Biochemist: The target is a bacterial isoprenyl transferase: MDGNGRWATRRGLPRSAGHAAGVAAVLGCVDAALDLGVRWLTLFVFSTENWSRPSPEVAAIMRLNAEAIRQYGELLLARGVRVRYMGVEDARIPPEVLNEIIAIERVTAANTRLTVTLAFNHGGRSELVNAVRAIVRAQVSPDDITEQLLGEFTQYPDMPDVDLLIRTSGEHRISNFMLWRVAYAELMFVDTLWPDFTGAHLTEAVRRYQRRCRRYGAVGDLPGEQQDDGEGQWDAQEERVEPVQQPTEAG

The starting minibinder is: MTKEELQKKVDEAPTVFYVFPAPHVVKLKNGNFFFMYRGESIGLAKSVDELYEAYLEEDEKEKKALGL

The predicted pose of the binder on its target:
């Protein structure tokens, strides 16, 4: 979620107000994803870099995320949203925050309309290291190690590769986000600060992505559909919402 | 989840399957299973019985942590 602090500073508000506005932007983007028929949305909620911020700010971010889950959890459940947690456990994460995320993940696990993945204390490099360690512990022969097998040892083997990665606030880098899954992603870097990123911004990004694919013929059925994989997966930085996941069929 | 439901998943899945809501199992070529719980390695299981016991252990730990 890039730019929450700058958003607040520009308005003469405390930085916590920027983080609150950033959390509020999430629901509008989830609604737009549902309207677009997006099947997979990943939100980069808390990066490992965020630990370097002042402790009161980190605590506020944690509290705001737990409060948002409590406030919107029933709405997400009712709308067919499955919530998933992706990231490493860390003793610095308050148990009540982690438990709220895990609880909503359990309650929504049967939903299929849209999967929202919360990347919380996630790192792409650590994901690969953990997969390699698991492969060694499973005593897999080197001759059997393939890209498919490596994916099977990640946290969510059914998660498709990311189709579209959107990064807000003018940042032009991947920042260790989902390295395995973004290998072929289209990258869109936007200047919009995360609290100002709306469902309309997501819709425009998806349409631009779809035009790129048709012009290059890169995906034979982005407009085609009929995939069973929920195909598109994309990740927001902590300050933004919207990967494109499921392209609009009609193309 | 019952052991019968687990056996059905083992019989139906090609290489990997989920155990509610997030843990997963990798079916290995030698007929063993490798159990992953939220991305963490739990270990090998040589049978569906062992796999089910590992599942129950991890599910109970999570429920206890959540106050369920």
């Amino acid at each position: 979620m890039d730019g929450n602090g700058r958003w607040a500073t520009r308005r003469g508000l405390p930085r916590s107000a920027g983080h609150a506005a950033g959390v509020a932007a999430v629901l509008g983007c989830v609604d737009a994803a549902l309207d677009l028929g997006v099947r997979w949305l990943t939100l980069f909620v808390f990066s490992t870099e965020n630990w370097s911020r002042p402790s009161p700010e980190v605590a506020a971010i944690m509290r705001l995320n737990a409060e948002a889950i409590r406030q919107y959890g029933e709405l997400l459940l009712a709308r067919g949203v499955r919530v998933r947690y992706m990231g490493v456990e860390d003793a610095r994460i308050p148990p009540e925050v982690l438990n709220e995320i895990i609880a909503i993940e359990r309650v929504t696990a049967a939903n299929t309309r849209l999967t929202v993945t919360l990347a919380f204390n996630h790192g792409g490099r650590s994901e690969l290291v953990n997969a390699v360690r698991a492969i060694v512990r499973a005593q897999v022969s080197p001759d059997d190690i393939t890209e498919q097998l490596l994916g099977e040892f990640t946290q969510y083997p059914d998660m498709p590769d990311v189709d579209l990665l959107i990064r807000t606030s003018g940042e032009h880098r991947i920042s260790n986000f989902m390295l395995w899954r973004v290998a072929y992603a289209e990258l869109m870097f936007v200047d919009t600060l995360w609290p100002d990123f709306t469902g309309a911004h997501l819709t425009e990004a998806v349409r631009r992505y779809q035009r790129r694919c048709r012009r290059y013929g890169a995906v034979g059925d982005l407009p085609g559909e009929q995939q069973d994989d929920g195909e598109g997966q994309w990740d927001a930085q902590e300050e933004r919402v919207e990967p494109v996941q499921q392209p609009t069929e009609a193309g | 989840m019952t052991k019968e439901e687990l056996q059905k998943k083992v019989d139906e899945a090609p290489t990997v399957f989920y155990v509610f809501p997030a843990p997963h199992v990798v079916k290995l070529k030698n007929g063993n299973f490798f159990f992953m719980y939220r991305g963490e390695s739990i270990g090998l299981a040589k049978s569906v019985d062992e796999l089910y016991e590992a599942y129950l252990e991890e599910d109970e730990k999570e429920k206890k942590a959540l106050g369920l």

Structural biologist: All structures and effects here are predictions, not measurements, and real binding may differ.

Biochemist: Is His24 to Asn with Gly39 to Ala an upgrade or a downgrade?

Structural biologist: A predicted downgrade. The binder's His24 hydrogen-bonds to the backbone of target Glu152 and Thr154. The smaller Asn keeps only the Thr154 bond, and binder Tyr18 loses its hydrogen bonds to target Asp158. Those losses may be responsible, though Ala39 could contribute.

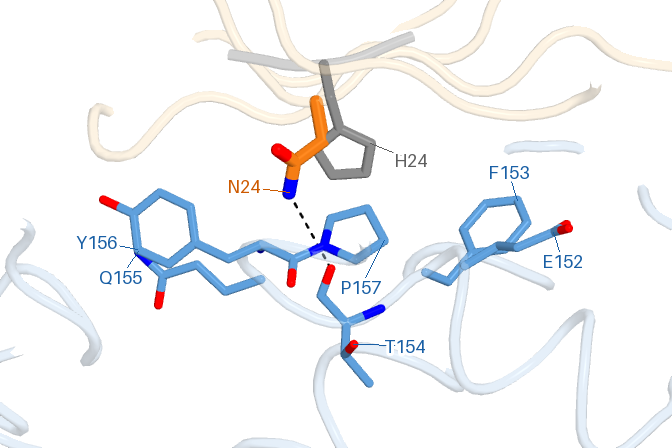
His24 to Asn, with the old side chain gray, the new one orange, and target Glu152 through Pro157 blue. These views use one predicted model apiece and draw its polar contacts as dashes; the text counts only contacts that most of the models share.

Biochemist: After Val26 to Ile, Phe34 to Tyr, Asp59 to Glu and Gly67 to Asn, does binding go down?

Structural biologist: No, it is predicted to stay level. Ile26 and Tyr34 preserve the packing around target Phe153, Glu59 still pairs with target Arg106, and position 67 makes no lasting contact.

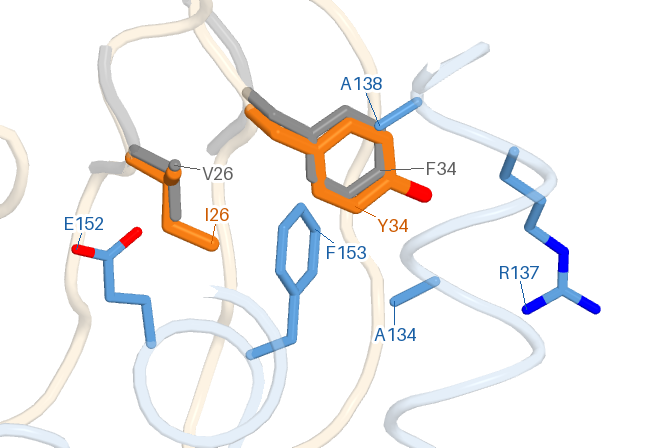
Phe34 to Tyr and Val26 to Ile, with target Ala134, Arg137, Glu152 and Phe153.

Biochemist: Would Leu28 to Met, Lys29 to Met and Leu66 to Gln leave binding unaffected?

Structural biologist: No, predicted binding drops sharply. Uncharged Met29 loses the salt bridge to target Asp144, and polar Gln66 only grazes target Asn99 and Ile102, where leucine packed. Either could matter, while Met28 retains its contact.

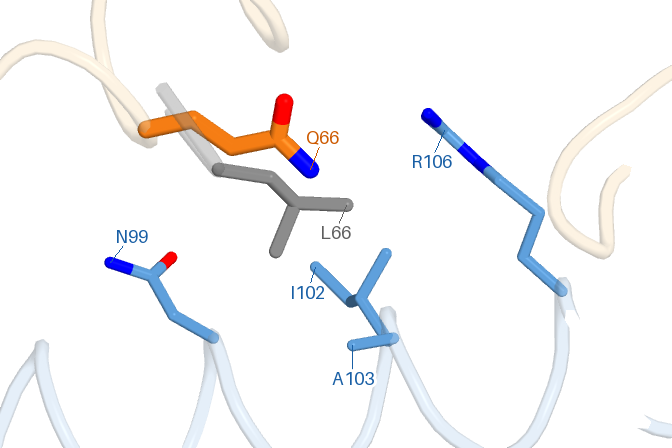
Leu66 to Gln, with target Asn99, Ile102 and Arg106.

Biochemist: What is the net effect of Thr15 to Lys, Phe34 to Ile, Leu44 to Gln and Glu62 to Asp?

Structural biologist: A large predicted loss. Lys15 gives up a hydrogen bond to target Glu152, Ile34 leaves target Phe153, and the shorter Asp62 no longer reaches target Ile102 or Arg106. The whole binder shifts, so blame is hard to assign.

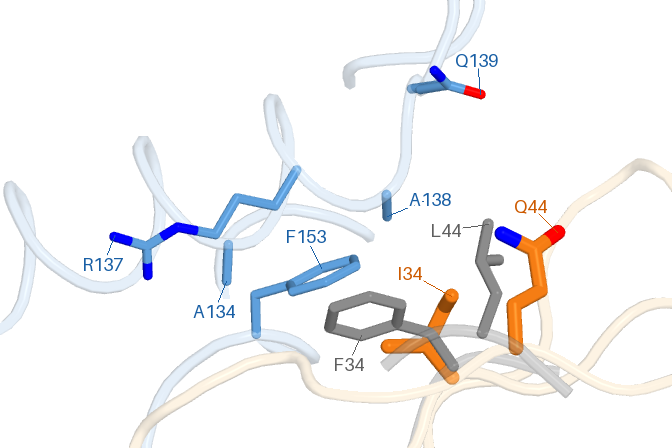
Phe34 to Ile and Leu44 to Gln, with target Ala138, Gln139 and Phe153.

Biochemist: Do Phe34 to Tyr and Leu68 to Arg impair binding?

Structural biologist: No, modelled binding is left intact. Tyrosine again covers the same target patch as phenylalanine, suggesting room for its hydroxyl. The binder's last residue had little contact to lose.

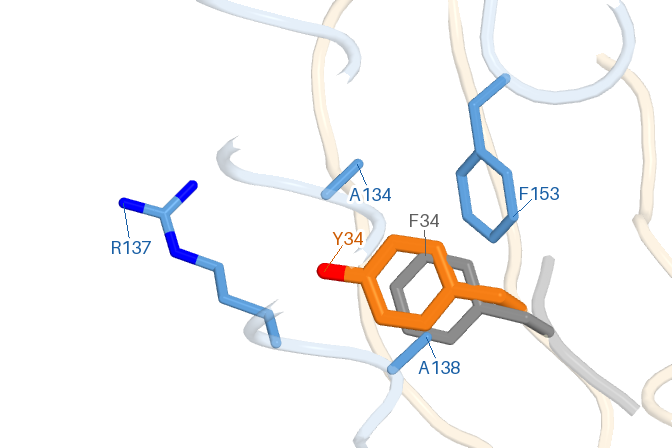
Phe34 to Tyr, with target Ala134, Arg137, Ala138 and Phe153.

Biochemist: Is the mutant with Thr15 to Ser, Val48 to Ile and Lys63 to Arg an upgrade or a downgrade?

Structural biologist: A predicted upgrade, and it becomes the parent sequence. The mutated sites don't explain why: Ser15 keeps the bond to target Glu152, Ile48 is off the interface, and Arg63 remains near the like-charged target Arg106. Elsewhere, binder Arg38 gains a salt bridge to target Glu89, which may help, although binder Asp59 loses its own.

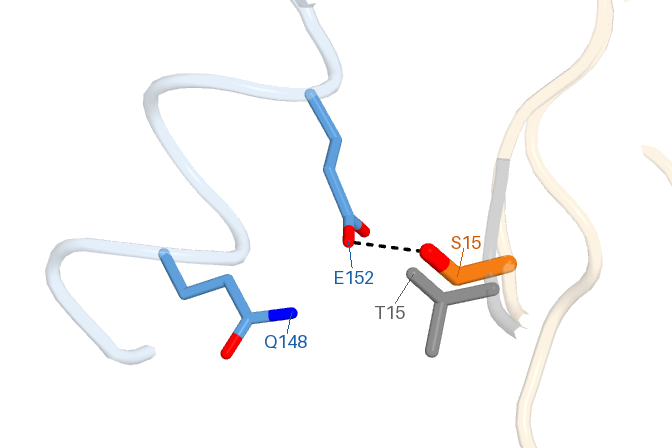
Thr15 to Ser, with target Gln148 and Glu152.

Biochemist: After Pro23 to Ala and Phe34 to Val, does binding go down?

Structural biologist: No, it is predicted to rise, so both join the parent sequence. Val34 touches only Phe153 of its former target patch, while binder Ser41 settles against target Ala134. The smaller side chain may let the sheet sit better, or removing proline may favor the strand at position 23, which makes no steady contact.

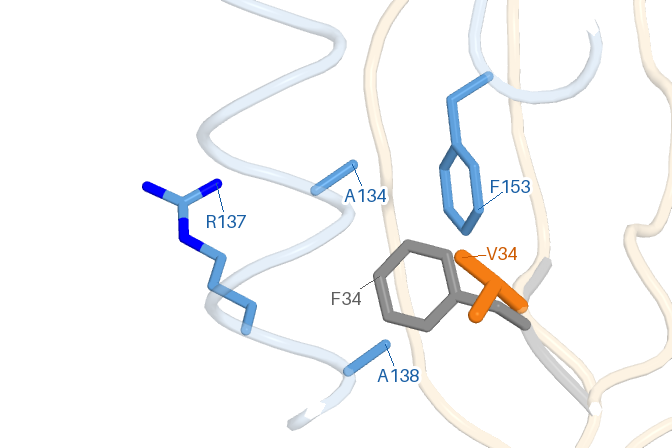
Phe34 to Val, with target Ala134, Arg137, Ala138 and Phe153.

Biochemist: Is it true that Ser15 to Val, Lys29 to Asp and Arg38 to Leu leave binding unaffected?

Structural biologist: No, computed binding falls steeply. Val15 cannot supply the hydroxyl bond to target Glu152, Asp29 loses the pairing with target Asp144, and Leu38 loses the bridges to target Glu89 and Glu105. These acids probably need polar or positive partners.

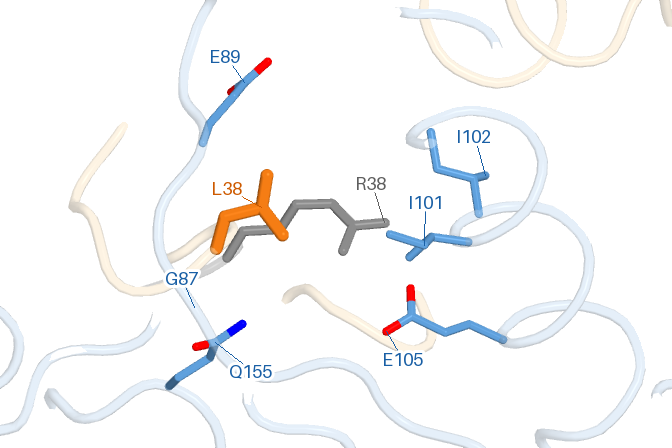
Arg38 to Leu, with target Glu89, Ile102 and Glu105.

Biochemist: What is the net effect of Arg38 to Met, Glu40 to Phe, Leu44 to Pro and Glu62 to Gly?

Structural biologist: A net loss in predicted binding. Met38 finds a backbone hydrogen bond with target Glu89 and touches target Leu98, but the salt bridges from binder positions 38 and 62 vanish. Proline in a strand and glycine in a helix may also destabilize the binder.

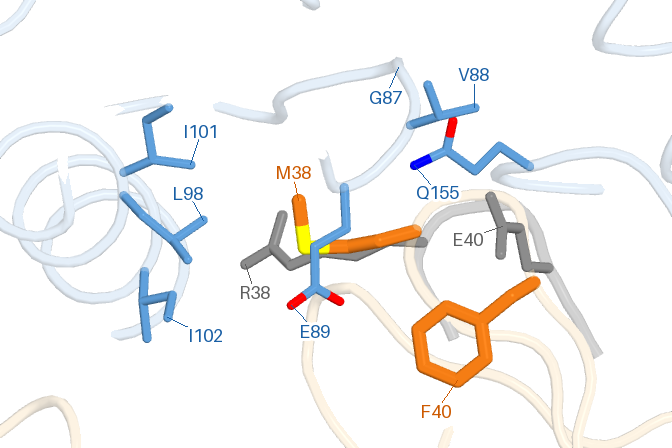
Arg38 to Met and Glu40 to Phe, with target Val88, Glu89 and Leu98.

Biochemist: Do Val16 to Phe, Met36 to Ile and Leu68 to Gln impair binding?

Structural biologist: No, it is expected to hold steady. Phe16 extends to target Pro157 and Asp158, whereas Ile36 loses most of methionine's packing against target Ala134 and Phe153. Gain and loss may cancel.

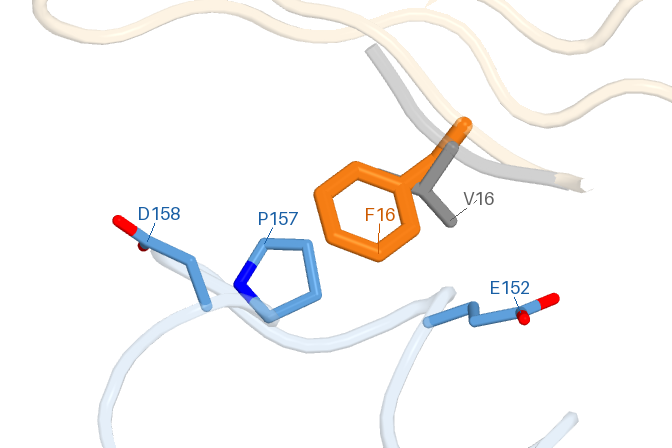
Val16 to Phe, with target Glu152, Pro157 and Asp158.

Biochemist: Is Glu40 to Leu with Glu60 to Lys an upgrade or a downgrade?

Structural biologist: Neither; the prediction is a sideways move, so the parent sequence stays. Leu40 rests against target Asn130, which glutamate only brushed, but with no evident benefit here. Position 60 has no stable contact either way.

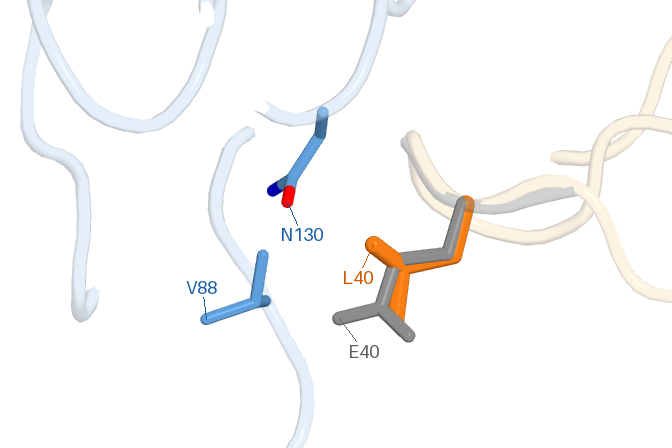
Glu40 to Leu, with target Val88 and Asn130.

Biochemist: After Val16 to Ile, Val26 to Ala and Tyr37 to Leu, does binding go down?

Structural biologist: Yes, predicted binding goes down. Ile16 adds contact with target Pro157, but Ala26 loses target Glu152 while keeping Phe153. Thinner packing there is a plausible cause, though replacing Tyr37 might also affect the binder's sheet.

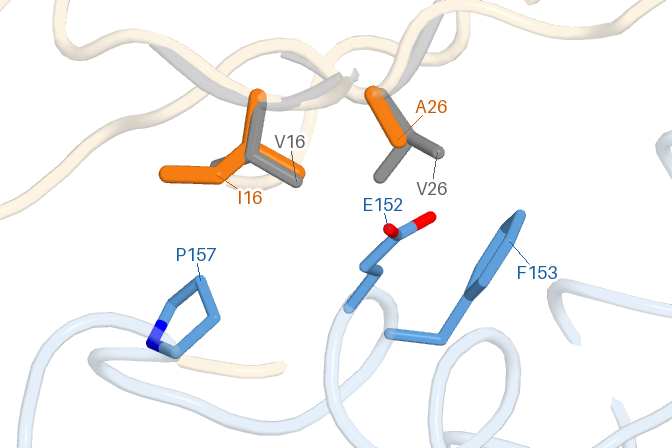
Val16 to Ile and Val26 to Ala, with target Glu152, Phe153 and Pro157.

Biochemist: Would Tyr18 to Trp and Pro21 to Lys leave binding unaffected?

Structural biologist: No, a large drop is expected. Tryptophan still lies against target Tyr156 but lacks tyrosine's hydroxyl and loses the bond to target Asp158. Lys21 gives up proline's packing against target Glu105 and Arg106, and its charge may suit that arginine poorly.

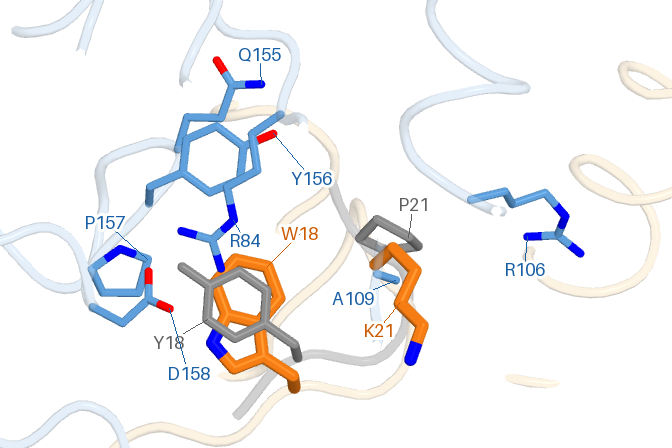
Tyr18 to Trp and Pro21 to Lys, with target Arg106, Ala109, Tyr156 and Asp158.

Biochemist: What is the net effect of Val34 to Glu and Arg38 to Ser?

Structural biologist: A heavy predicted loss. Short, neutral Ser38 cannot bridge to target Glu89 and Glu105, and Glu34 puts a charge against the nonpolar target Ala138 and Phe153. Both could be costly.

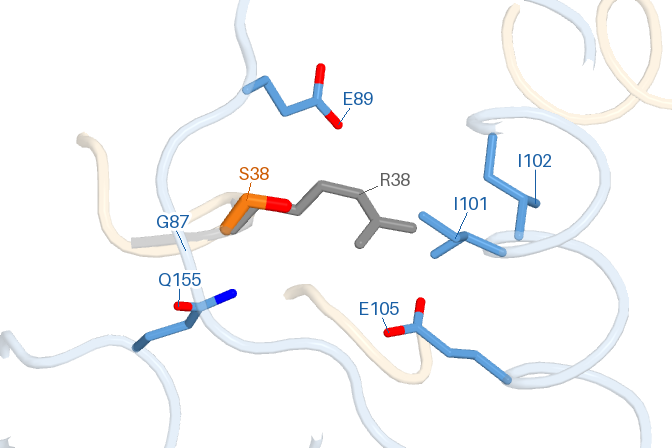
Arg38 to Ser, with target Gly87, Glu89, Glu105 and Gln155.

Biochemist: Do Phe20 to Leu, Glu40 to Leu, Ala45 to Phe and Lys46 to His impair binding?

Structural biologist: No, they improve predicted binding and enter the parent sequence. Leu40 meets target Asn130, and binder Asp59 regains its bridge to target Arg106. Leu20 only skims the target, and positions 45 and 46 make no steady contact. Since Leu40 also appeared in a neutral mutant, it cannot take the credit alone.

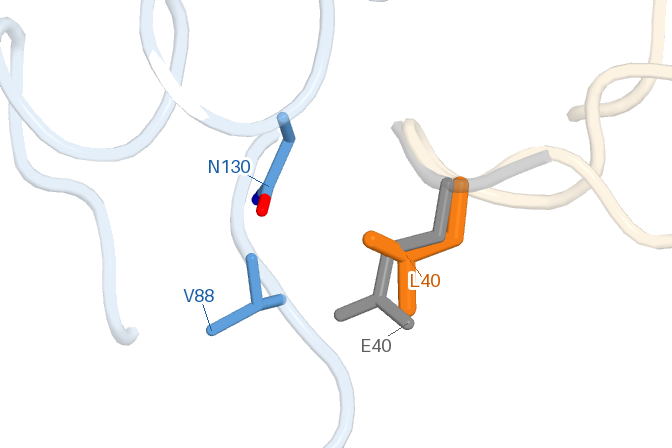
Glu40 to Leu, with target Val88 and Asn130.

Biochemist: Is the mutant with Ala22 to Pro, Ser41 to Asp, Arg63 to Ser and Leu66 to Gln an upgrade or a downgrade?

Structural biologist: A predicted downgrade, even though Asp41 gains a salt bridge to target Arg137 and Ser63 removes a like charge beside target Arg106. Gln66 loses packing with target Asn99 and sets a polar group against target Ile102. Both mutants carrying it fare worse, making it a suspect, though it is never tested alone.

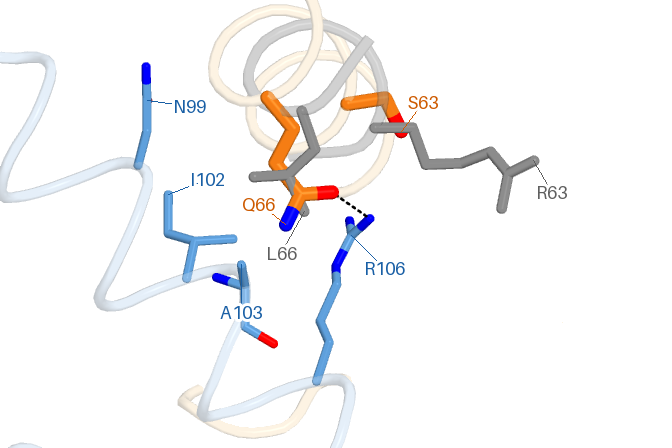
Leu66 to Gln and Arg63 to Ser, with target Asn99, Ile102, Ala103 and Arg106.

Biochemist: Which design comes out best?

Structural biologist: The one combining Thr15 to Ser, Phe20 to Leu, Pro23 to Ala, Phe34 to Val, Glu40 to Leu, Ala45 to Phe, Lys46 to His, Val48 to Ile and Lys63 to Arg. Its interface is confidently modelled, and it is predicted to bind far better than the start.

Its sequence is: MTKEELQKKVDEAPSVFYVLPAAHVVKLKNGNFVFMYRGLSIGLFHSIDELYEAYLEEDEKERKALGL

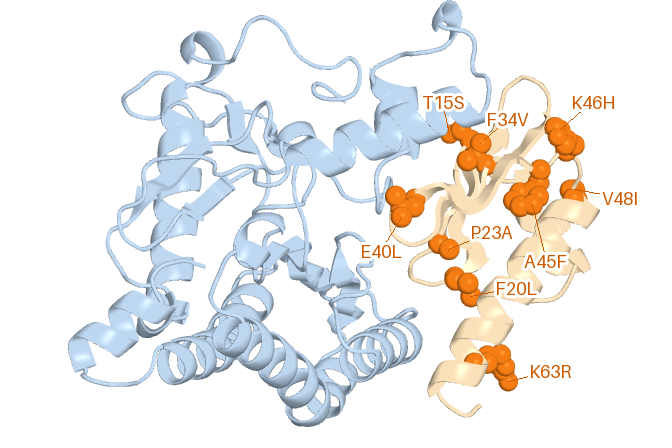
The final complex, with the target pale blue, the binder pale orange, and side chains that differ from the start as orange spheres.

Biochemist: What does this target want from a binder?

Structural biologist: The mutations came in groups, so individual roles are inferred. The predictions favor complementing the target's acids: binder Arg38 for Glu89 and Glu105, binder Lys29 for Asp144, and the hydroxyls of binder Ser15 and Tyr18 for Glu152 and Asp158. They also favor His24 bonding to the target backbone, and acids at binder positions 59 and 62 facing target Arg106.

For packing, they favor nonpolar side chains at binder positions 26, 34 and 36 around target Phe153, with valine sufficient at 34. Binder Pro21 and Leu66 suit the target helix bearing Ile102 and Arg106.

They disfavor removing the positive charges at binder positions 29 and 38, shortening 24, 26 or 62, replacing Tyr18 and Pro21 with bulkier residues, and putting a charge at 34 or a polar side chain at 66.